Target, an RNA-binding protein from Thermoprotei: MISLGKNEIRIGKAGLSKEVAEEIKRRLEEEGEVMVRINKNLIALGEDRKEIAKKAAELVSAELVEVRGFTFILRKSKGGEAAH

Starting binder, a nanobody: QVQLVETGGGLVQPGGSLRLSCTASGFSVSDYFMTWYRQAPGKQRELVAVINVSGSTTNYTDSVRGRFTISRDNTKNMVYLQMNSLKPEDTAVYYCNVFGNYSWGQGTQVTVSS

Co-folded model of the target and the binder:
């Protein structure tokens, strides 16, 4: 069981910055998983939250585990780390 | 004062090519993951392409993969979309944005018609 909601990382109004991406990567290294929240206004404009989550996961080299409401769970990529 | 301006759209025949440009002002694109979206008449806006900060990682929606290329020039504060092998279904207004941002500019119209 992971501690959801307490340590979520938010992609806020300004969007996915280098700093937010680095925090996501740091959390993946330290805890193996991270919960990320997207802005609900993207969903209100008809954006497909599963596609957004999938693209975000690929951009930070993580595995998409689950999409739940306005959040998604990323897991450290097993193949990339295990291969080395 | 933060602004993204899309240019380069136009009318083109099927099979043709266009290069879209996105010029940012009021902030540096070099700090952000960037996107292109498009919205066809009567349809929802859809994510087309994404690019990481350095430009080393890109991804695309399935319908444009292999035909479109997103790129960036952080020194000019610009993002590009090279569109090749254009099809009528690519007809849409194209928008540039920061990944995860929901404020939209005017966009640039691309029309693919014989």
């Amino acid at each position: 069981m992971i501690s959801l909601g307490k340590n979520e990382i938010r992609i806020g109004k300004a969007g996915l910055s280098k700093e937010v991406a680095e925090e996501i990567k740091r959390r993946l290294e330290e805890e193996g998983e991270v919960m990320v929240r997207i802005n609900k206004n993207l969903i209100a404009l008809g954006e497909d939250r599963k596609e957004i989550a999938k693209k975000a996961a690929e951009l930070v080299s993580a595995e998409l585990v689950e999409v739940r409401g306005f959040t998604f769970i990323l897991r450290k990529s097993k193949g990339g780390e295990a291969a080395h | 004062q933060v602004q993204l301006v899309e240019t380069g759209g136009g009318l083109v025949q099927p099979g043709g090519s266009l290069r879209l440009s996105c010029t940012a002002s009021g902030f540096s694109v070099s700090d952000y993951f960037m996107t292109w979206y498009r919205q066809a008449p009567g349809k929802q806006r859809e994510l087309v392409a994404v690019i990481n900060v350095s430009g080393s990682t890109t991804n695309y929606t399935d319908s444009v993969r292999g035909r479109f290329t997103i790129s960036r020039d952080n020194t000019k504060n610009m993002v590009y979309l090279q569109m090749n092998s254009l099809k009528p279904e690519d007809t849409a207004v194209y928008y540039c944005n920061v990944f995860g941002n929901y404020s939209w500019g005017q966009g640039t119209q691309v029309t693919v018609s014989s």

The site includes the target's stretch from Ile11 to Ala21, a patch around Asn39 and Leu42, and a helix carrying Ile52, Lys55, Ala56 and Leu59. At the start, the nanobody's CDR1 loop lies along target residues 14 to 21, CDR2 meets Lys18 and the helix, and CDR3 reaches all three regions. Residues are numbered sequentially along each chain, not by an antibody scheme.

All structures and outcomes here come from computational prediction, and none was measured. Each round makes replacements in the parent sequence, meaning the best nanobody so far.

## Round 1: Positions 32 and 98

Tyr32Trp + Val98Asn is predicted to bind worse. In the parent sequence, Tyr32 rests against target Ala14 and Ser17, and Val98 against Gly15. The variant cannot be placed reliably on the target. A bulkier ring or a polar amide may fit poorly against this stretch, but the two effects cannot be separated.

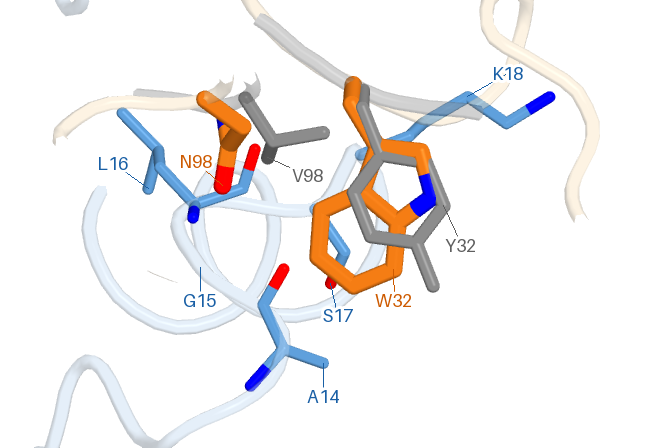
Tyr32Trp + Val98Asn overlaid on the parent's pose, with old side chains gray, new ones orange and target residues Ala14 to Lys18 blue. Throughout, dashed lines are the polar contacts of just the one model drawn; the text counts only contacts that most of the models share.

## Round 2: Position 33

Phe33Leu gives a predicted loss. The binder's Phe33 forms a backbone hydrogen bond with target Leu16 and contacts Leu16, Ser17, Ala21 and Leu59. No trustworthy pose emerges with leucine. Since it is also hydrophobic, the ring's size or flat shape probably matters.

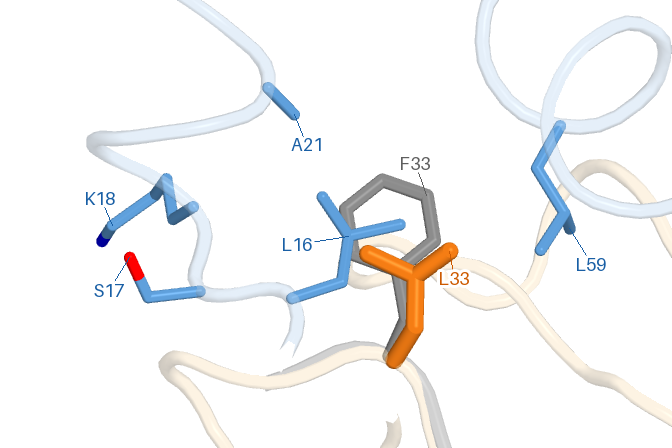
Phe33Leu overlaid on the parent's pose, near target Leu16, Ser17, Ala21 and Leu59.

## Round 3: Positions 31 and 100

Asp31Trp + Gly100Thr is predicted to destabilize the complex. The binder's Asp31 makes a salt bridge and a backbone hydrogen bond with target Lys18, while Gly100 only grazes Ile11, Gly12, Gly15 and Leu42. Tryptophan cannot form that salt bridge, but the variant's placement is uncertain and either replacement could be responsible.

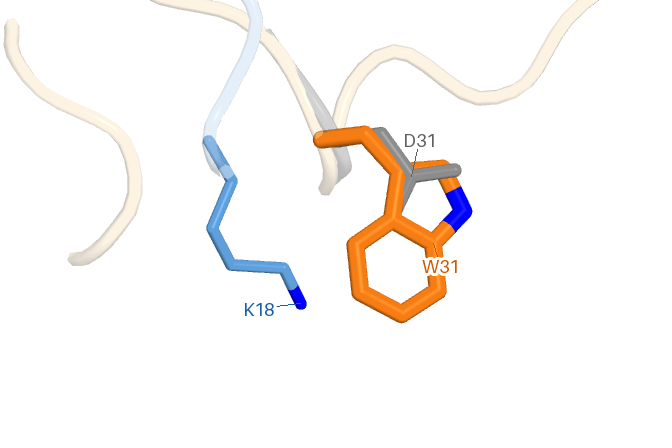
Asp31Trp overlaid on the parent's pose, beside target Lys18.

## Round 4: Positions 53 and 102

With Val53Gln + Tyr102Gln, the nanobody is expected to be a weaker binder. Its Val53 lies against target Lys18, and Tyr102 covers target Lys13, Asn39, Asn41 and Leu42. Flexible, polar glutamines may offer poorer packing surfaces, though there is no dependable model of their contacts.

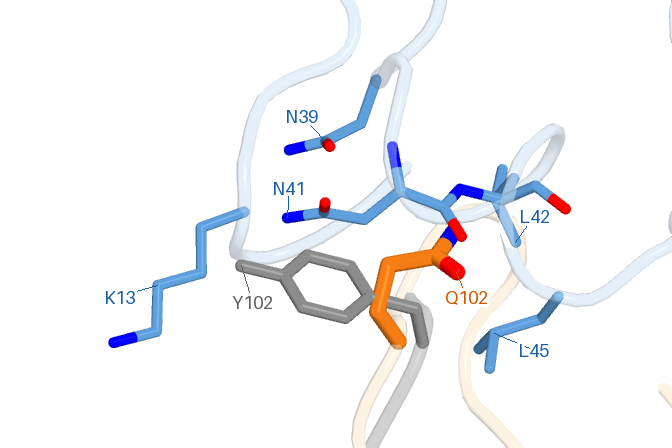
Tyr102Gln overlaid on the parent's pose, near target Lys13, Asn39, Asn41 and Leu42.

## Round 5: Position 102

Tyr102Ile alone is predicted to bind worse, so the starting design remains the parent sequence. Where isoleucine would sit is unresolved. The result suggests that hydrophobicity alone does not satisfy the partly polar patch that tyrosine covers.

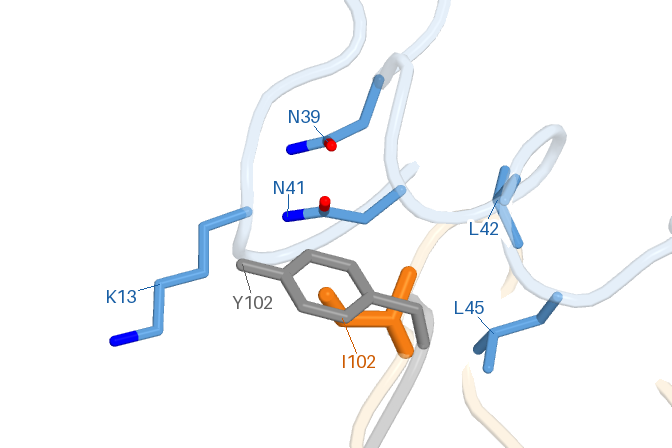
Tyr102Ile overlaid on the parent's pose, among target Lys13, Asn39, Asn41 and Leu42.

## Round 6: Position 99

Phe99Leu brings a predicted loss. In CDR3, Phe99 forms a backbone hydrogen bond with target Leu16 and nestles among Leu16, Ile52, Lys55, Ala56 and Leu59. The variant has no convincing pose, but leucine plausibly fills this largely hydrophobic space less fully than a ring.

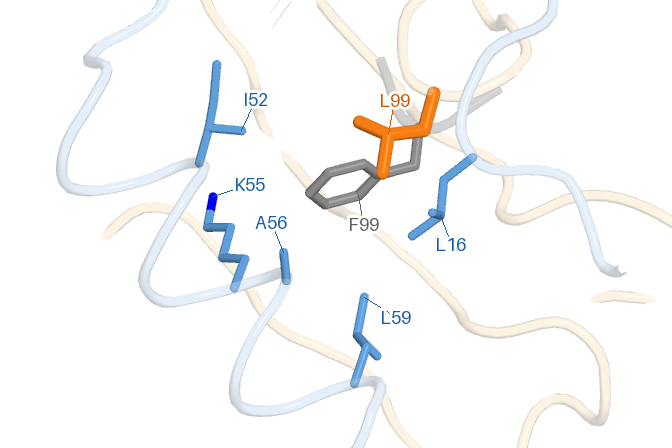
Phe99Leu with target Leu16, Ile52, Lys55, Ala56 and Leu59.

## Round 7: Positions 100 and 102

Gly100Leu + Tyr102Pro is predicted to bind better and becomes the parent sequence. Leu100 presses against target Ile11 and Leu42, which glycine hardly reached, and Pro102 keeps tyrosine's partners. Elsewhere, binder Asn101 gains packing and a hydrogen bond with target Ala14, and Trp104 reaches target Leu45. The Asp31 salt bridge disappears, as does binder Val50's contact with target Lys55.

Leucine probably covers exposed hydrophobic surface, and proline may stiffen CDR3, but neither can be credited alone.

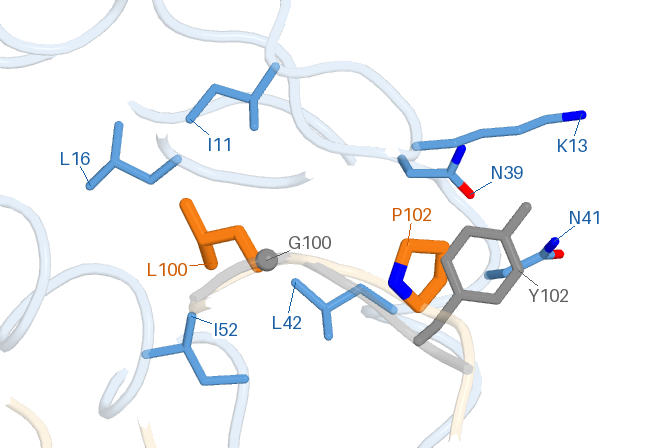
Gly100Leu + Tyr102Pro with target Ile11, Lys13, Asn39, Asn41 and Leu42.

## Round 8: Position 101

Asn101Arg yields a predicted gain and is carried forward. Arginine still touches target Ala14 but gives up asparagine's hydrogen bonds to the backbone of Lys13 and Ala14. Packing is also lost between binder Tyr32 and target Ala14, and between binder Phe99 and target Leu16. These contacts do not explain the improvement.

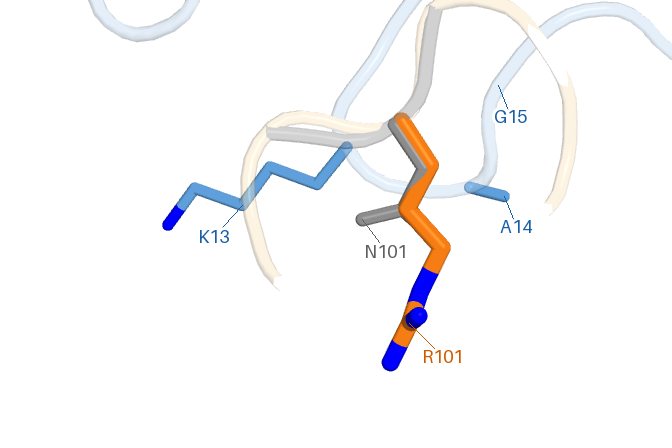
Asn101Arg beside target Lys13, Ala14 and Gly15.

## Round 9: Positions 52 and 99

Asn52Leu + Phe99Val is predicted to destabilize the complex greatly. The binder's Asn52 only brushes target Leu59, whereas Phe99 sits firmly against the helix. The variant finds no reliable position. Removing the ring is the likelier cause, given round 6, although Asn52Leu may contribute.

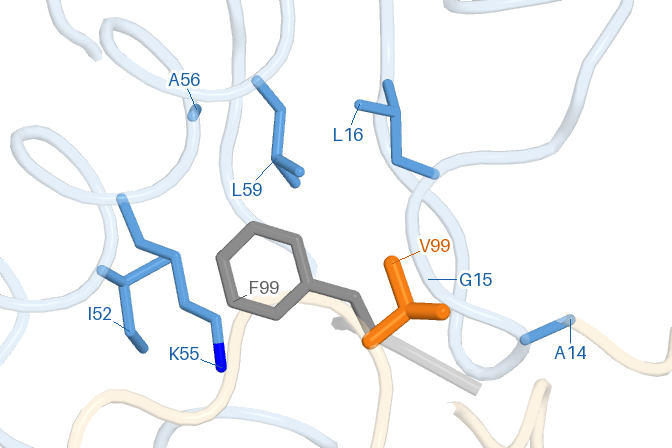
Phe99Val with target Leu16, Ile52, Lys55, Ala56 and Leu59.

## Round 10: Positions 33 and 102

Phe33Val + Pro102Tyr produces a large predicted loss. It removes the ring lying against target Leu16, Ser17, Ala21 and Leu59, and restores tyrosine opposite the Asn39 patch. The new contacts cannot be read with confidence. Valine may be too small, and tyrosine may no longer suit the altered CDR3.

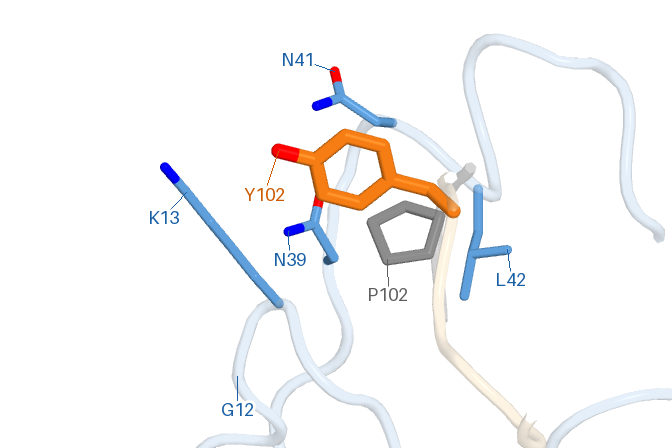
Pro102Tyr with target Lys13, Asn39, Asn41 and Leu42.

## Round 11: Positions 30 and 57

Ser30Gly + Thr57Ile is predicted to stabilize the complex, and both replacements join the parent sequence. Binder position 30 has no lasting target contact before or after. In CDR2, Thr57 only skims target Glu58 and Leu59, while isoleucine settles against Leu59. This hydrophobic contact is a plausible explanation, though glycine could act indirectly through the shape of CDR1.

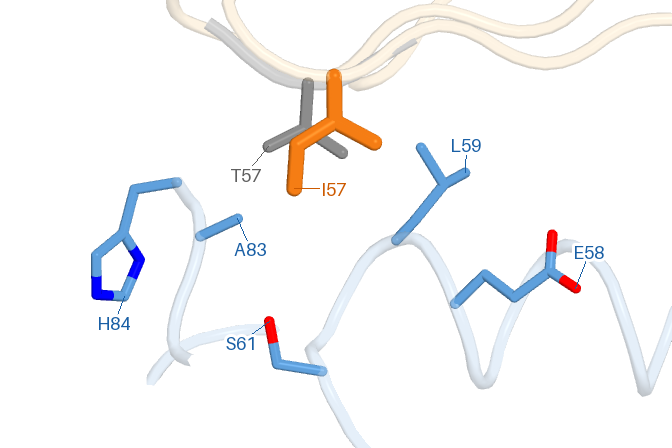
Thr57Ile near target Glu58, Leu59, Ser61 and His84.

## Round 12: Positions 57 and 100

Ile57Arg + Leu100Val is expected to be a far weaker binder. In the parent sequence, Ile57 contacts target Leu59, and Leu100 contacts target Ile11, Ile38 and Leu42. The variant's pose is unclear, but adding charge at one hydrophobic contact and shortening the side chain at the other could disrupt both.

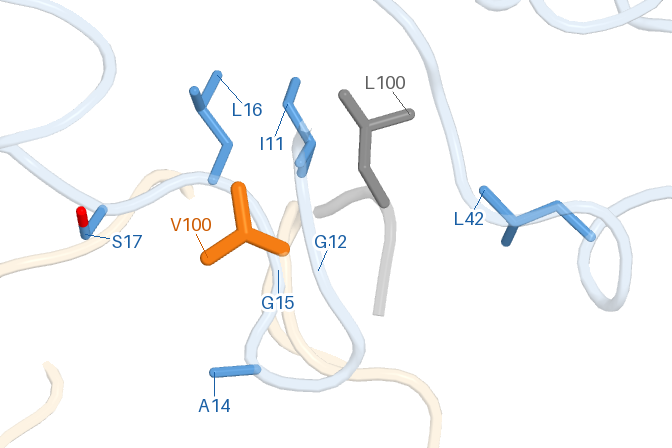
Leu100Val overlaid on the parent's pose, near target Ile11, Leu16 and Leu42.

## Round 13: Positions 31 and 53

Asp31Tyr + Val53Gln is predicted to bind much worse. Both original residues meet target Lys18, Asp31 through a backbone hydrogen bond and Val53 through packing. With no credible pose for the variant, a disturbed fit around that lysine is only an inference.

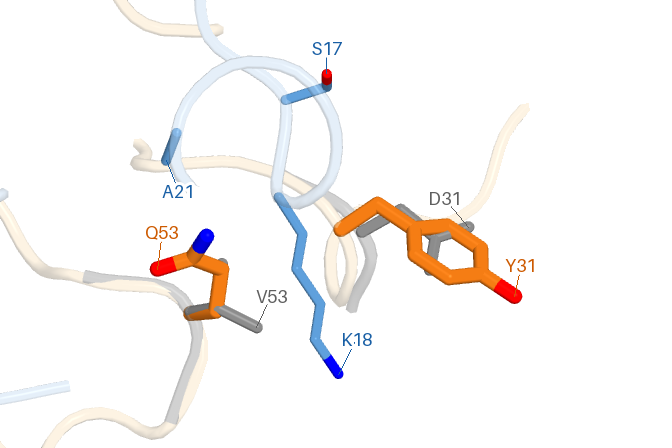
Asp31Tyr + Val53Gln overlaid on the parent's pose, beside target Ser17, Lys18 and Ala21.

## Round 14: Position 33

Phe33Val by itself causes a large predicted loss. Valine keeps the backbone hydrogen bond with target Leu16 and still touches Leu16 and Leu59, but no longer reaches Ser17 or Ala21. Binder Phe99 regains packing against Leu16, evidently without compensating. Together with round 2, this suggests that position 33 needs the ring's reach. It also shows that Phe33Val could account for round 10.

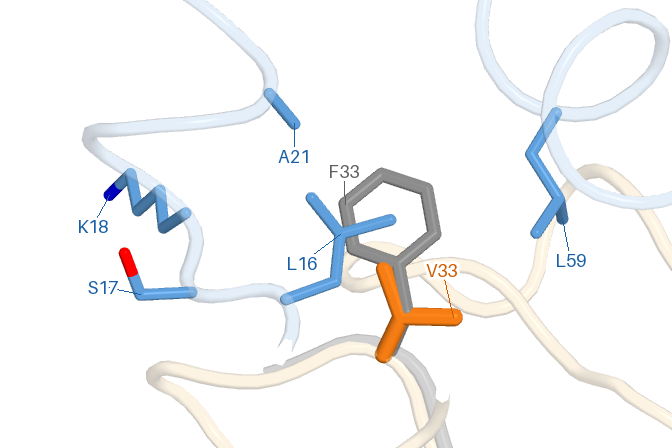
Phe33Val with target Leu16, Ser17, Ala21 and Leu59.

## Round 15: Positions 56 and 99

Ser56Val + Phe99Asp is predicted to destabilize the complex severely. The binder's Ser56 has no consistent target contact, which points toward position 99. Although the new arrangement is undetermined, aspartate would lose the ring's packing and probably pay to bury a charge beside target Ile52, Ala56 and Leu59.

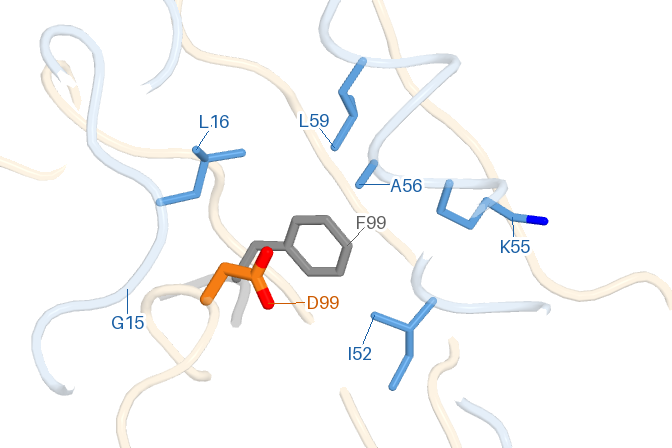
Phe99Asp overlaid on the parent's pose, among target Leu16, Ile52, Lys55, Ala56 and Leu59.

## Round 16: Positions 59 and 101

With Asn59Arg + Arg101Leu, a much weaker binder is expected. Binder Asn59 lies against target Lys55 and hydrogen bonds to Glu58, while Arg101 touches target Ala14. The variant cannot be positioned with confidence. Arg59 might be repelled by Lys55, and Leu101 may forfeit the benefit seen in round 8.

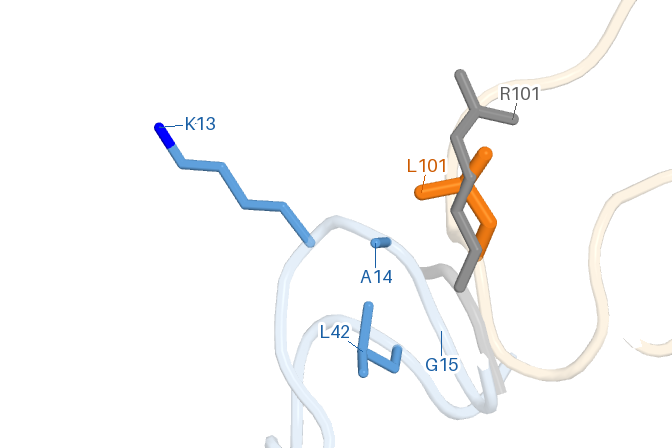
Arg101Leu near target Lys13, Ala14, Gly15 and Leu42.

## Round 17: Positions 54 and 99

Ser54Asp + Phe99Tyr is predicted to leave binding about the same, and the parent sequence is retained. Neither residue at binder position 54 holds a target contact. Tyr99 keeps the backbone bond with target Leu16 and the packing against Lys55, Ala56 and Leu59, but trades packing against Ile52 for a hydrogen bond to its backbone. Preserving the ring probably explains the tolerance.

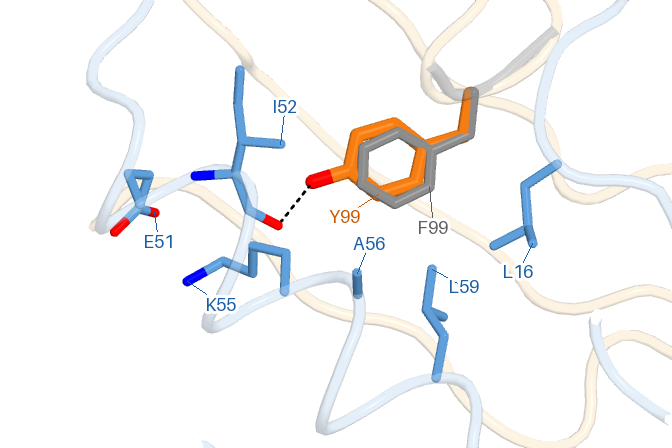
Phe99Tyr with target Leu16, Ile52, Lys55, Ala56 and Leu59.

## Round 18: Positions 59 and 99

Asn59Glu + Phe99Gln is predicted to bind far worse. Both positions face the target helix, where binder Asn59 hydrogen bonds to Glu58 and Phe99 supplies hydrophobic packing. The variant's contacts remain unknown. The result matches every other removal of the ring at 99, though glutamate might also be repelled by target Glu58.

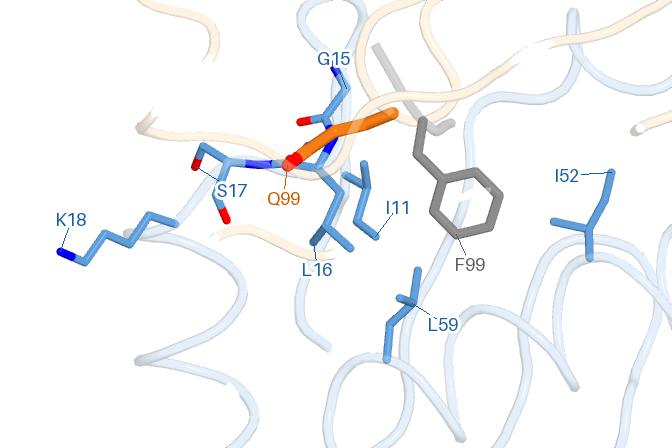
Phe99Gln overlaid on the parent's pose, near target Ile11, Leu16, Ile52 and Leu59.

## The resulting design

The best design is that of round 11, carrying Ser30Gly + Thr57Ile + Gly100Leu + Asn101Arg + Tyr102Pro. It is predicted to bind far better than the start, with moderate confidence in the modelled interface.

Final sequence: QVQLVETGGGLVQPGGSLRLSCTASGFSVGDYFMTWYRQAPGKQRELVAVINVSGSITNYTDSVRGRFTISRDNTKNMVYLQMNSLKPEDTAVYYCNVFLRPSWGQGTQVTVSS

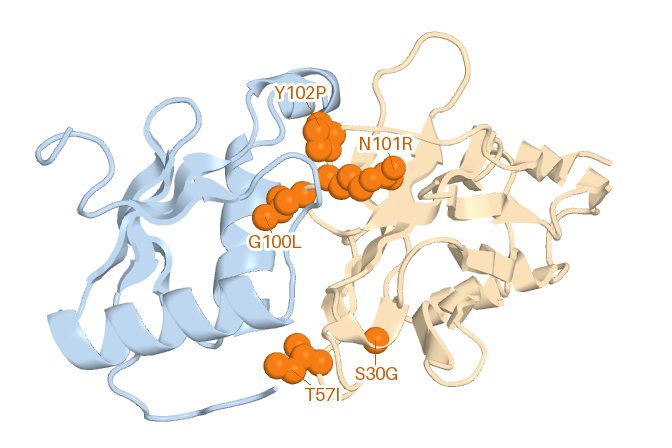
The final complex, with the target pale blue, the binder pale orange and side chains that differ from the start as orange spheres.

## What this target wants from a binder

The predictions favor aromatic rings at binder positions 33 and 99. Both residues form backbone hydrogen bonds with target Leu16 and contact Leu59. Phenylalanine is the best residue tried at 33, while 99 appears to accept phenylalanine or tyrosine.

Around this core, they favor hydrophobic side chains that reach nearby nonpolar surface: Leu100 against target Ile11, Ile38 and Leu42, and Ile57 against target Leu59. These arrived with Pro102 and Gly30 respectively, so the credit is shared. Arg101 is the only replacement shown to give a predicted gain alone, for reasons the contacts do not reveal.

The clearest thing to avoid is a smaller, nonaromatic side chain at 33 or 99, even a hydrophobic one. Isoleucine is also disfavored at 102. Paired replacements argue more tentatively against shortening Leu100, placing a charge at 57 or 59, or disturbing binder Asp31, Tyr32, Val53 and Val98, which line the target from Gly15 to Lys18.